The target is a response regulator receiver protein from Sediminispirochaeta.

Target sequence: MLKVFFVDDDTSILNSFRRLLQYYRKQFDFSFFNNGNDAVASDIVPDVLITDAMMPGLSGMDLISLLKERIPGLITIILSGEVGASFPDELGIDYFLEKPCDVEDIIDILEKYEA

Starting antibody Fv, numbered sequentially along each chain: VH: EVQLVQSGAEVKKPGASVKVSCKASGYTFEVYNIYWVRQAPGQGLEWIGEIRPYDDSTNFNEKFKSRATLTVDTSTSTAYLELSSLRSEDTAVYYCARRLYAYYWGQGTLVTVSS VL: DIQMTQSPSSLSASVGDRVTITCKASQNNFPLFAWFQQKPGKAPKGLIRSVDTLQSGVPSRFSGSGSGTDFTLTISSLQPEDFATYYCQQKRSGIYTFGQGTKVEIK

In silico complex, binder last:
Amino acid sequence: MLKVFFVDDDTSILNSFRRLLQYYRKQFDFSFFNNGNDAVASDIVPDVLITDAMMPGLSGMDLISLLKERIPGLITIILSGEVGASFPDELGIDYFLEKPCDVEDIIDILEKYEA
Amino acid sequence: EVQLVQSGAEVKKPGASVKVSCKASGYTFEVYNIYWVRQAPGQGLEWIGEIRPYDDSTNFNEKFKSRATLTVDTSTSTAYLELSSLRSEDTAVYYCARRLYAYYWGQGTLVTVSS
Amino acid sequence: DIQMTQSPSSLSASVGDRVTITCKASQNNFPLFAWFQQKPGKAPKGLIRSVDTLQSGVPSRFSGSGSGTDFTLTISSLQPEDFATYYCQQKRSGIYTFGQGTKVEIK
Repeated sequence: MLKVFFVDDDTSILNSFRRLLQYYRKQFDFSFFNNGNDAVASDIVPDVLITDAMMPGLSGMDLISLLKERIPGLITIILSGEVGASFPDELGIDYFLEKPCDVEDIIDILEKYEA
Repeated sequence: EVQLVQSGAEVKKPGASVKVSCKASGYTFEVYNIYWVRQAPGQGLEWIGEIRPYDDSTNFNEKFKSRATLTVDTSTSTAYLELSSLRSEDTAVYYCARRLYAYYWGQGTLVTVSS
Repeated sequence: DIQMTQSPSSLSASVGDRVTITCKASQNNFPLFAWFQQKPGKAPKGLIRSVDTLQSGVPSRFSGSGSGTDFTLTISSLQPEDFATYYCQQKRSGIYTFGQGTKVEIK
């Protein structure tokens, strides 16, 4: 079962996705964090990181950089509110989703990595 | 087996409205989005909009936003497209579809608009 | 404004040929990209989702690839049942857009 981190500092966005993703918990093991530091400190080793691009403290890009160094096979997904945003290739970001983003968009990506 | 069964063909006058139904079976209706597509004779596919049955949230092609209404009835597992202010250019086959994990399509509903 | 340009608009091929159809977006795309097959008088049928994921029951001669703005559907060895119209589709910012279609005809 894929272990998935969802990181966003906006609590209302986080709670909305928590409710909608509950229907997929038989397929995926979701952990939700409202900041990057708690995600880094977690005992869980994720297979997938989904993070907002812009967060106070550790940004989404900082979080990807830190976790990919520890977890070479980590799949990374950035959620961006900025239409047409781009990110440095050297970060190794696997997917970019523009907000507004539906839970089905996330599930469509995650299914590619189901065993 | 996932099935989407649509209502029968309709003939309408310009200025009227049409309501097409799409009855789903074989899965948990409220979990999966339904989207609507039309195809005018000899033309390609055109997306109209999408509805999430769980919370009735919708998203529309701007072209149809002022005339299209998407609804669901979870008690009957049925989605509806209503298109108002019909014109001859609205003559098309209208399809409902479910996207996630695999695309499942209804059989199509021909709507003919003629004076 | 997101637009999909599919090419070619039609092609003639023989059974056994390798067929390649391309889709280009006017802007960088998300990985939420799909291919559909449609035969006359029938609903579309899903072939490929998420750029390269083959749908269940679709023959392995079909494959998808691409990134950024350029996406490709390949049929490695065309079969008689593959003569149809093919559409690409993407989802970006909540909006779905179809290519205009590619009609594959028997030579």

All structures and binding outcomes here are computed predictions, not measurements.

The first step pairs VL R49L with VL D52S. Framework residue VL R49 forms salt bridges with target D108 and E111, and VL D52, in CDR-L2, forms one with target K112. Applied to this binder, the pair yields a far looser predicted binder. The model cannot place the variant reliably. Losing complementary charges is the likely cause, though neither substitution is tested alone. The starting design remains the current lead.

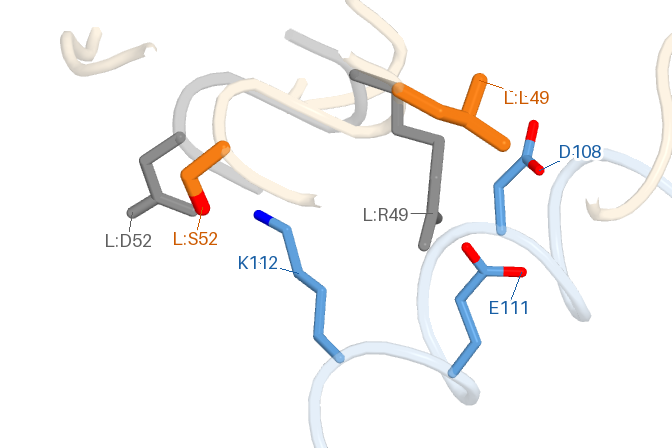
VL R49L and D52S beside target D108, E111 and K112, with old side chains gray, new ones orange and target residues blue. Each close-up shows one of several predicted models, with close polar atoms joined by dashes; the text goes by what most predictions agree on, which may be fewer bonds.

VL Y96R changes a CDR-L3 tyrosine that has no stable contact with the target. In simulations of the complex, the variant is predicted to bind less favorably than the current lead. The arginine only grazes target E104, while VH N33 and VH Y101 lose packing, so the tyrosine may help support neighboring loops.

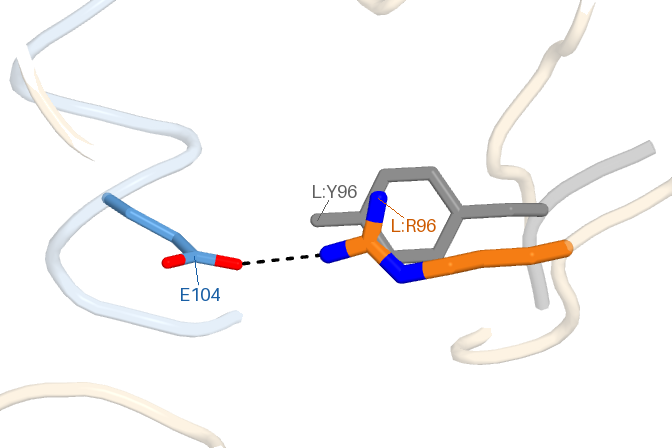
VL Y96R beside target E104.

Next come VL P31V and G94L. In CDR-L1, P31 rests against target Y95 and I109; in CDR-L3, G94 just brushes target P100. Per the model, predicted binding moves upward, and this variant becomes the current lead. The valine adds target L97 to the proline's contacts, and the leucine covers target P100 and C101. Added hydrophobic contact probably helps, but the credit cannot be divided between them.

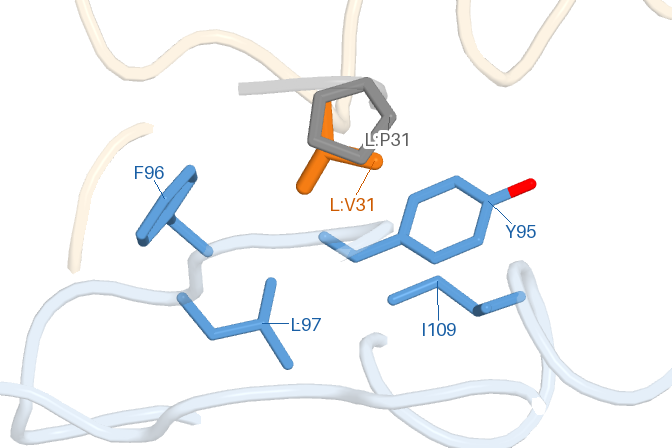
VL P31V among target Y95, F96, L97 and I109.

VL F30H replaces a CDR-L1 ring with no persistent target contact in the current lead. Our model suggests that it leaves recognition about the same, and it is not kept. The histidine lies against target F96, apparently for little net benefit.

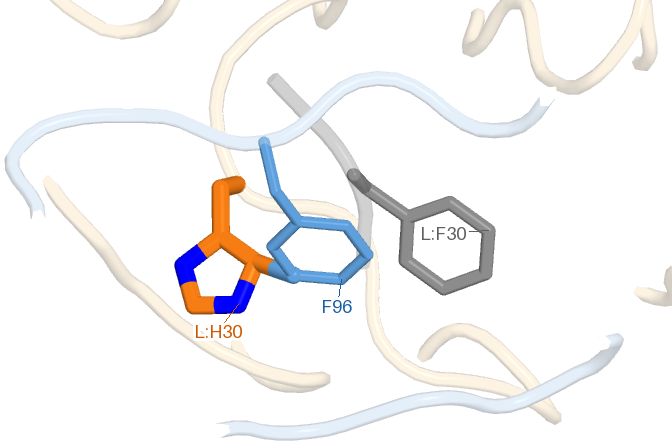
VL F30H beside target F96.

VL L94R puts a charge where leucine meets target P100 and C101. It yields a much looser predicted binder. The arginine keeps the P100 contact and pairs with target D102, as VL K91 now does, but VH R52 loses its own bridge to D102. The new charge may disturb an existing pairing while giving up a good nonpolar fit.

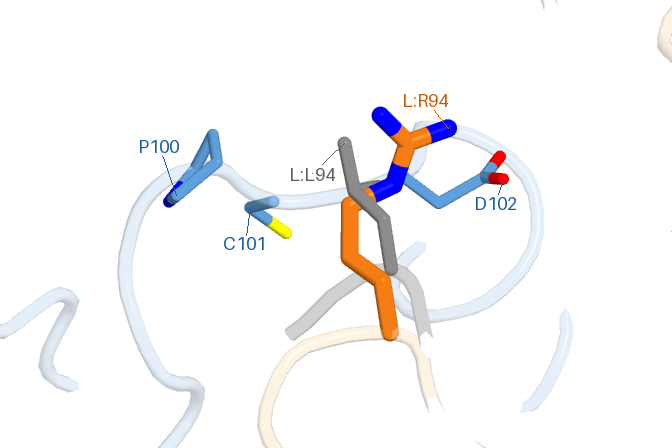
VL L94R with target P100, C101 and D102.

Another step combines VH V31M, VL R49N and VL S93N. The CDR-H1 valine touches target Y23 and Y24, the arginine bridges target D108 and E111, and the CDR-L3 serine hydrogen-bonds to the backbone of target P100. In simulations, the variant's computed binding is far less favorable than the current lead's. The methionine contacts target Y24, while VL N49 and N93 hydrogen-bond to target D108 and E98 respectively. The lost salt bridges are a plausible cause, although their effect is not isolated.

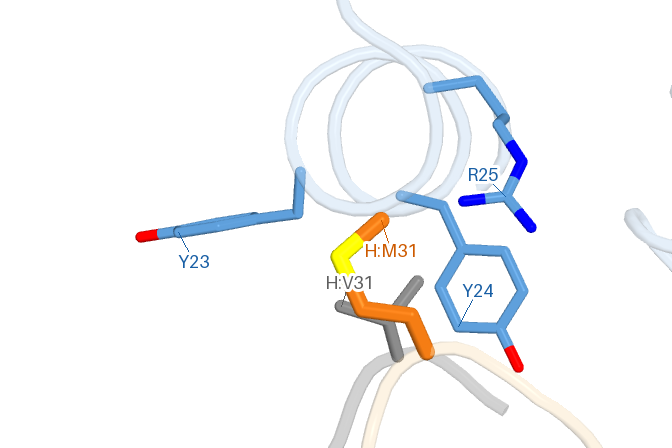
VH V31M near target Y23, Y24 and R25.

VH L100N alters a CDR-H3 leucine nestled against target Y24, E104 and I107. Modelled binding moves downward relative to the current lead. Asparagine only skims target Y24, I107, D108 and E111, suggesting that this partly hydrophobic patch needs nonpolar bulk.

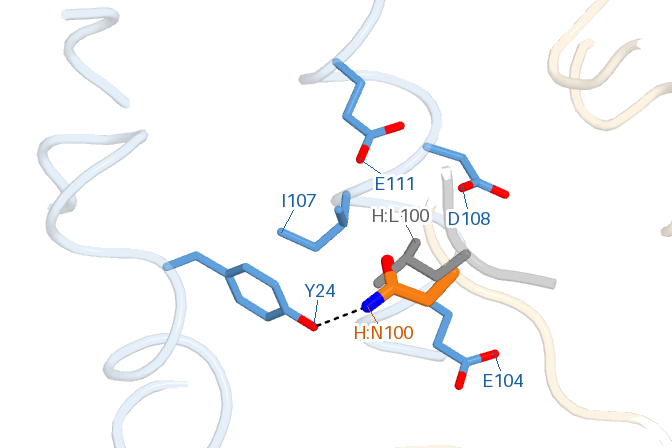
VH L100N among target Y24, E104, I107, D108 and E111.

VH Y101K changes the adjacent tyrosine, which hydrogen-bonds to target Q27 and leans on target I107 and E111. Our model suggests that recognition is essentially unaffected, so the tyrosine stays. Lysine retains the Q27 bond and forms a salt bridge with E111, which may offset the lost ring packing.

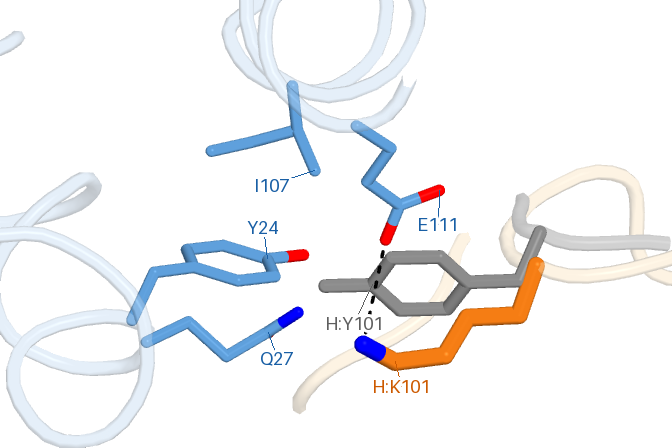
VH Y101K with target Y24, Q27, I107 and E111.

VL R92F replaces a CDR-L3 arginine that both lies along target E98 and pairs with its charge. The result is a looser predicted binder. Phenylalanine keeps the packing but cannot form the salt bridge, which suggests that the charge matters here.

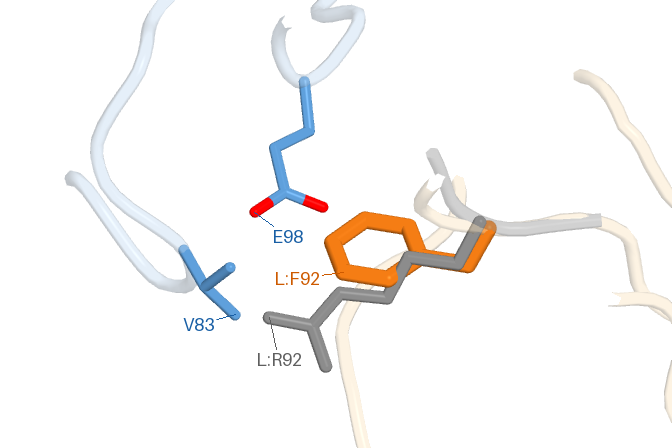
VL R92F near target V83 and E98.

VH R99Q changes the CDR-H3 arginine that bridges target E104, D105 and D108. In simulations, this variant is predicted to bind far less favorably than the current lead, and no dependable bound arrangement emerges. A neutral amide presumably cannot replace a positive charge facing this cluster of acids on one helix.

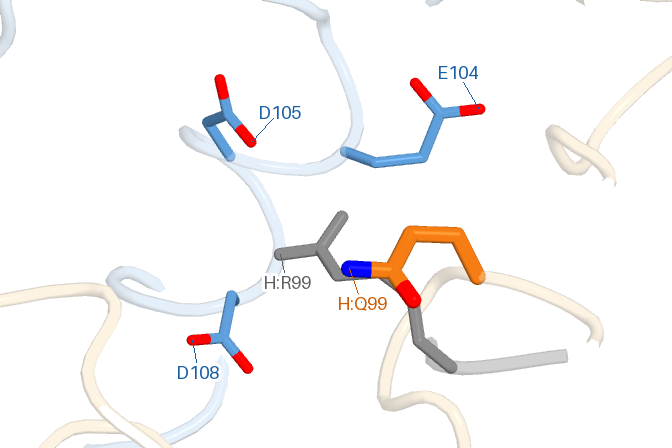
VH R99Q with target E104, D105 and D108.

VL L32N acts on a CDR-L1 leucine that sits against target L97, D105 and D108. Per the model, predicted binding moves downward. Asparagine offers a hydrogen bond to D105 in place of that packing, apparently too little compensation.

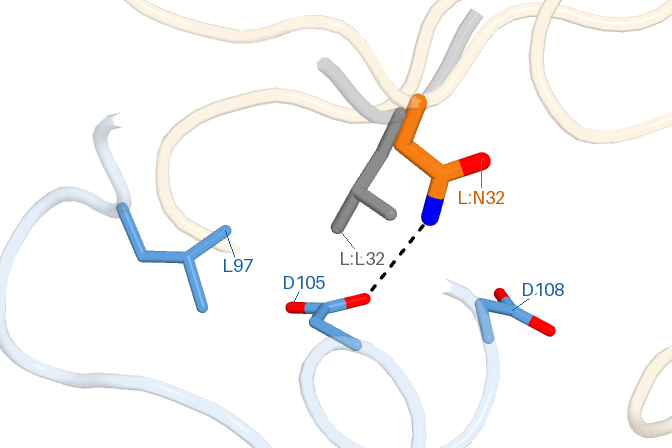
VL L32N beside target L97, D105 and D108.

VL L32M exchanges the same leucine, with the same contacts, for a flexible nonpolar side chain. Our model suggests that this hinders recognition. Methionine still meets target D105 and D108 but, like asparagine, loses target L97. Leucine's branched shape may fit that hydrophobic neighbor better, and it stays.

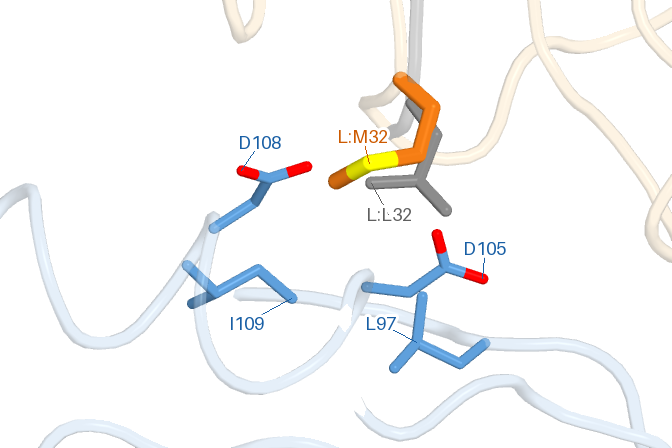
VL L32M beside target L97, D105, D108 and I109.

VH Y54D replaces a CDR-H2 tyrosine resting on target L20 and Y23. It yields a tighter predicted binder, which becomes the current lead. Aspartate forms a salt bridge with target R19 and a hydrogen bond to Y23 while still touching that ring. These polar interactions probably outweigh the lost L20 contact.

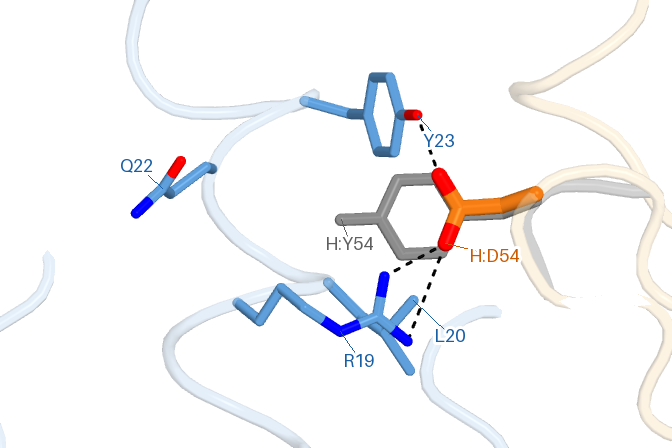
VH Y54D with target R19, L20, Q22 and Y23.

VH D54K, VL T53V and VL K91R then arrive together. The aspartate engages target R19 and Y23, the CDR-L2 threonine hydrogen-bonds to target K112, and the CDR-L3 lysine bridges target D105. In simulations, the variant is predicted to bind more favorably, and it takes over as the current lead. VH K54 gives up R19 but stretches across target L20, Y23 and Y24, hydrogen-bonding to Y24. VL V53 packs against K112, and VL R91 preserves the D105 bridge. No single substitution can be credited, but VH position 54 seems to accommodate either charge by using different partners.

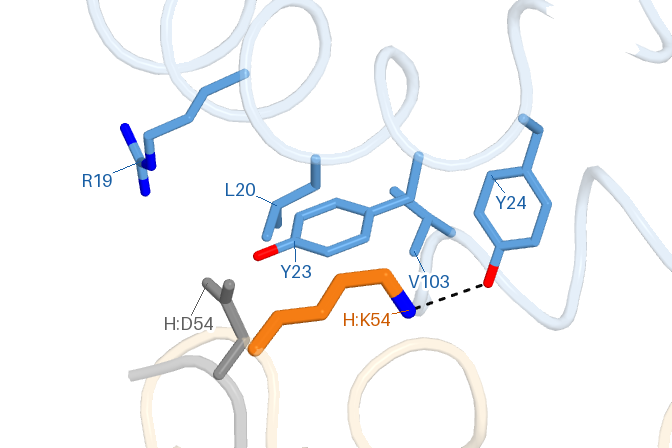
VH D54K among target R19, L20, Y23, Y24 and V103.

The following step joins VH Y101Q, VL S50A and VL L94H. The tyrosine now contacts target E111 and E114, the CDR-L2 serine bonds to target D108 and K112, and the leucine covers target P100, C101 and D102. Modelled binding moves sharply downward. Glutamine keeps only a backbone hydrogen bond to E111, alanine loses the bonds to D108, and histidine touches the same residues as leucine. VH K54 also loses target L20 and Y24. Any of these changes could contribute.

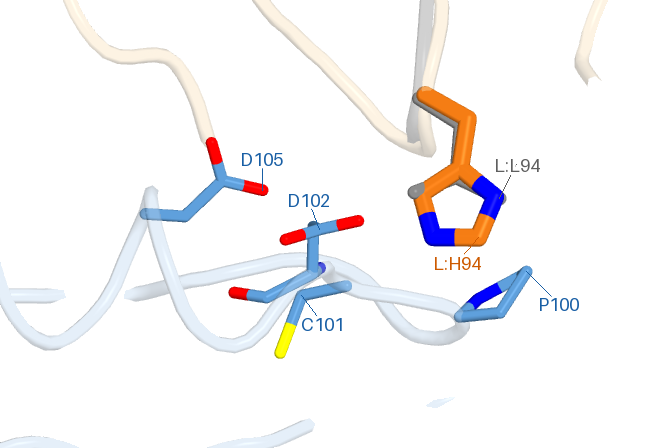
VL L94H with target P100, C101, D102 and D105.

VL R92N and L94I change the arginine paired with target E98 and the leucine on target P100 through D102. Our model suggests that together they greatly hinder recognition. Asparagine makes a hydrogen bond in place of the salt bridge, and isoleucine reaches only P100. Both losses may matter, given the earlier single substitutions at these positions.

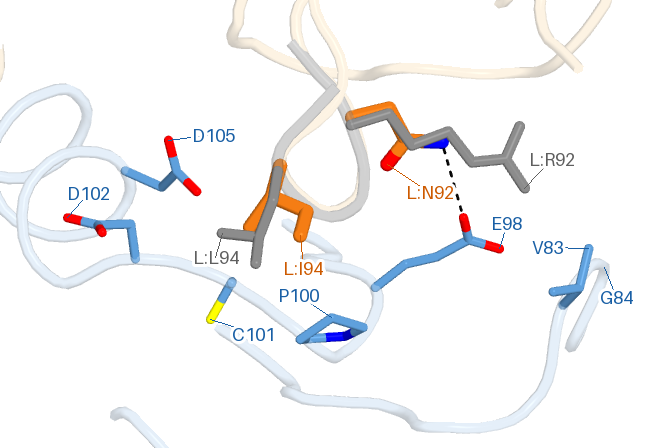
VL L94I and R92N near target E98, P100, C101 and D102.

VH V31M, VH Y101F and VL V53L alter residues touching target Y24, target E111 and E114, and target K112, respectively. The combination yields a far looser predicted binder. Methionine adds contact with target Y23, but leucine makes only glancing contacts. Phenylalanine packs against target I107 and E111 without the tyrosine's hydrogen bonds. Those missing bonds and the reduced K112 packing may explain the drop, though the effects cannot be separated.

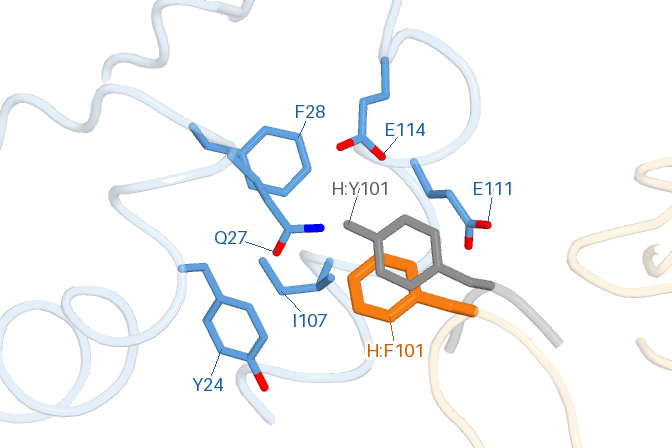
VH Y101F among target Y24, Q27, F28, I107, E111 and E114.

VH E30W comes with VL F30M and L94N. The CDR-H1 glutamate and the phenylalanine lightly brush target Y23 and F96 respectively, while the leucine covers target P100 through D102. In simulations, the variant's computed binding is far less favorable than the current lead's. Tryptophan settles on Y23 and methionine on target Y95 and F96, but asparagine only hydrogen-bonds to the P100 backbone, and the antibody shifts on the target. Losing the leucine's packing is one possible cause.

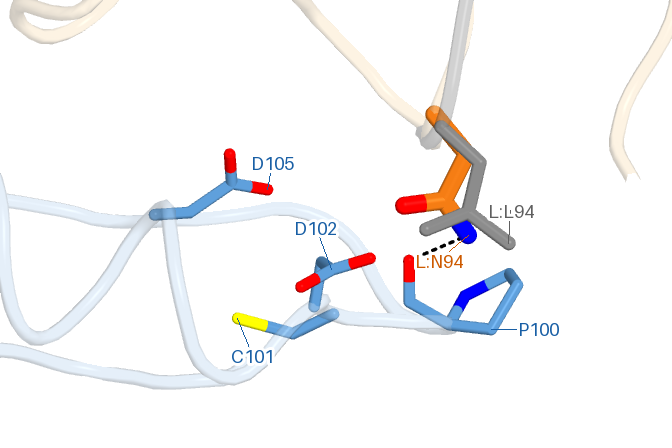
VL L94N with target P100, C101, D102 and D105.

The best design overall carries VH Y54K and VL P31V, T53V, K91R and G94L. It is predicted to bind far better than the start, with a confidently modelled interface.

Final sequence: VH: EVQLVQSGAEVKKPGASVKVSCKASGYTFEVYNIYWVRQAPGQGLEWIGEIRPKDDSTNFNEKFKSRATLTVDTSTSTAYLELSSLRSEDTAVYYCARRLYAYYWGQGTLVTVSS VL: DIQMTQSPSSLSASVGDRVTITCKASQNNFVLFAWFQQKPGKAPKGLIRSVDVLQSGVPSRFSGSGSGTDFTLTISSLQPEDFATYYCQQRRSLIYTFGQGTKVEIK

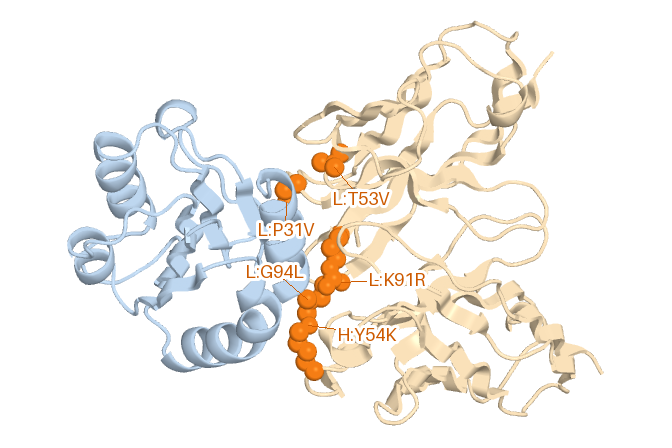
The whole final complex, with the target pale blue, the binder pale orange and side chains that differ from the start as orange spheres.

The predictions favor positive side chains facing this target's acidic surface: VH R99 at target D105 and D108, VL R92 at target E98 and, on evidence from combined substitutions only, VL R49 at target D108 and E111. VH R52 and VL R91 add bridges to target D102 and D105, while VL D52 pairs with target K112.

Between these charges, they favor leucines: VH L100 against target Y24 and I107, VL L32 against target L97, and VL L94 against target P100 and C101. There is more freedom at VH 54, where aspartate or lysine can hydrogen-bond to a target tyrosine, and at VH 101, where lysine roughly matches tyrosine.

The modelled results argue against neutralizing the bridging arginines, making those leucines polar, or assuming that a similar nonpolar residue will fit as well. Extra positive charge also needs a suitable place: arginine at VL 94 or VL 96 lowers predicted binding despite the acids nearby.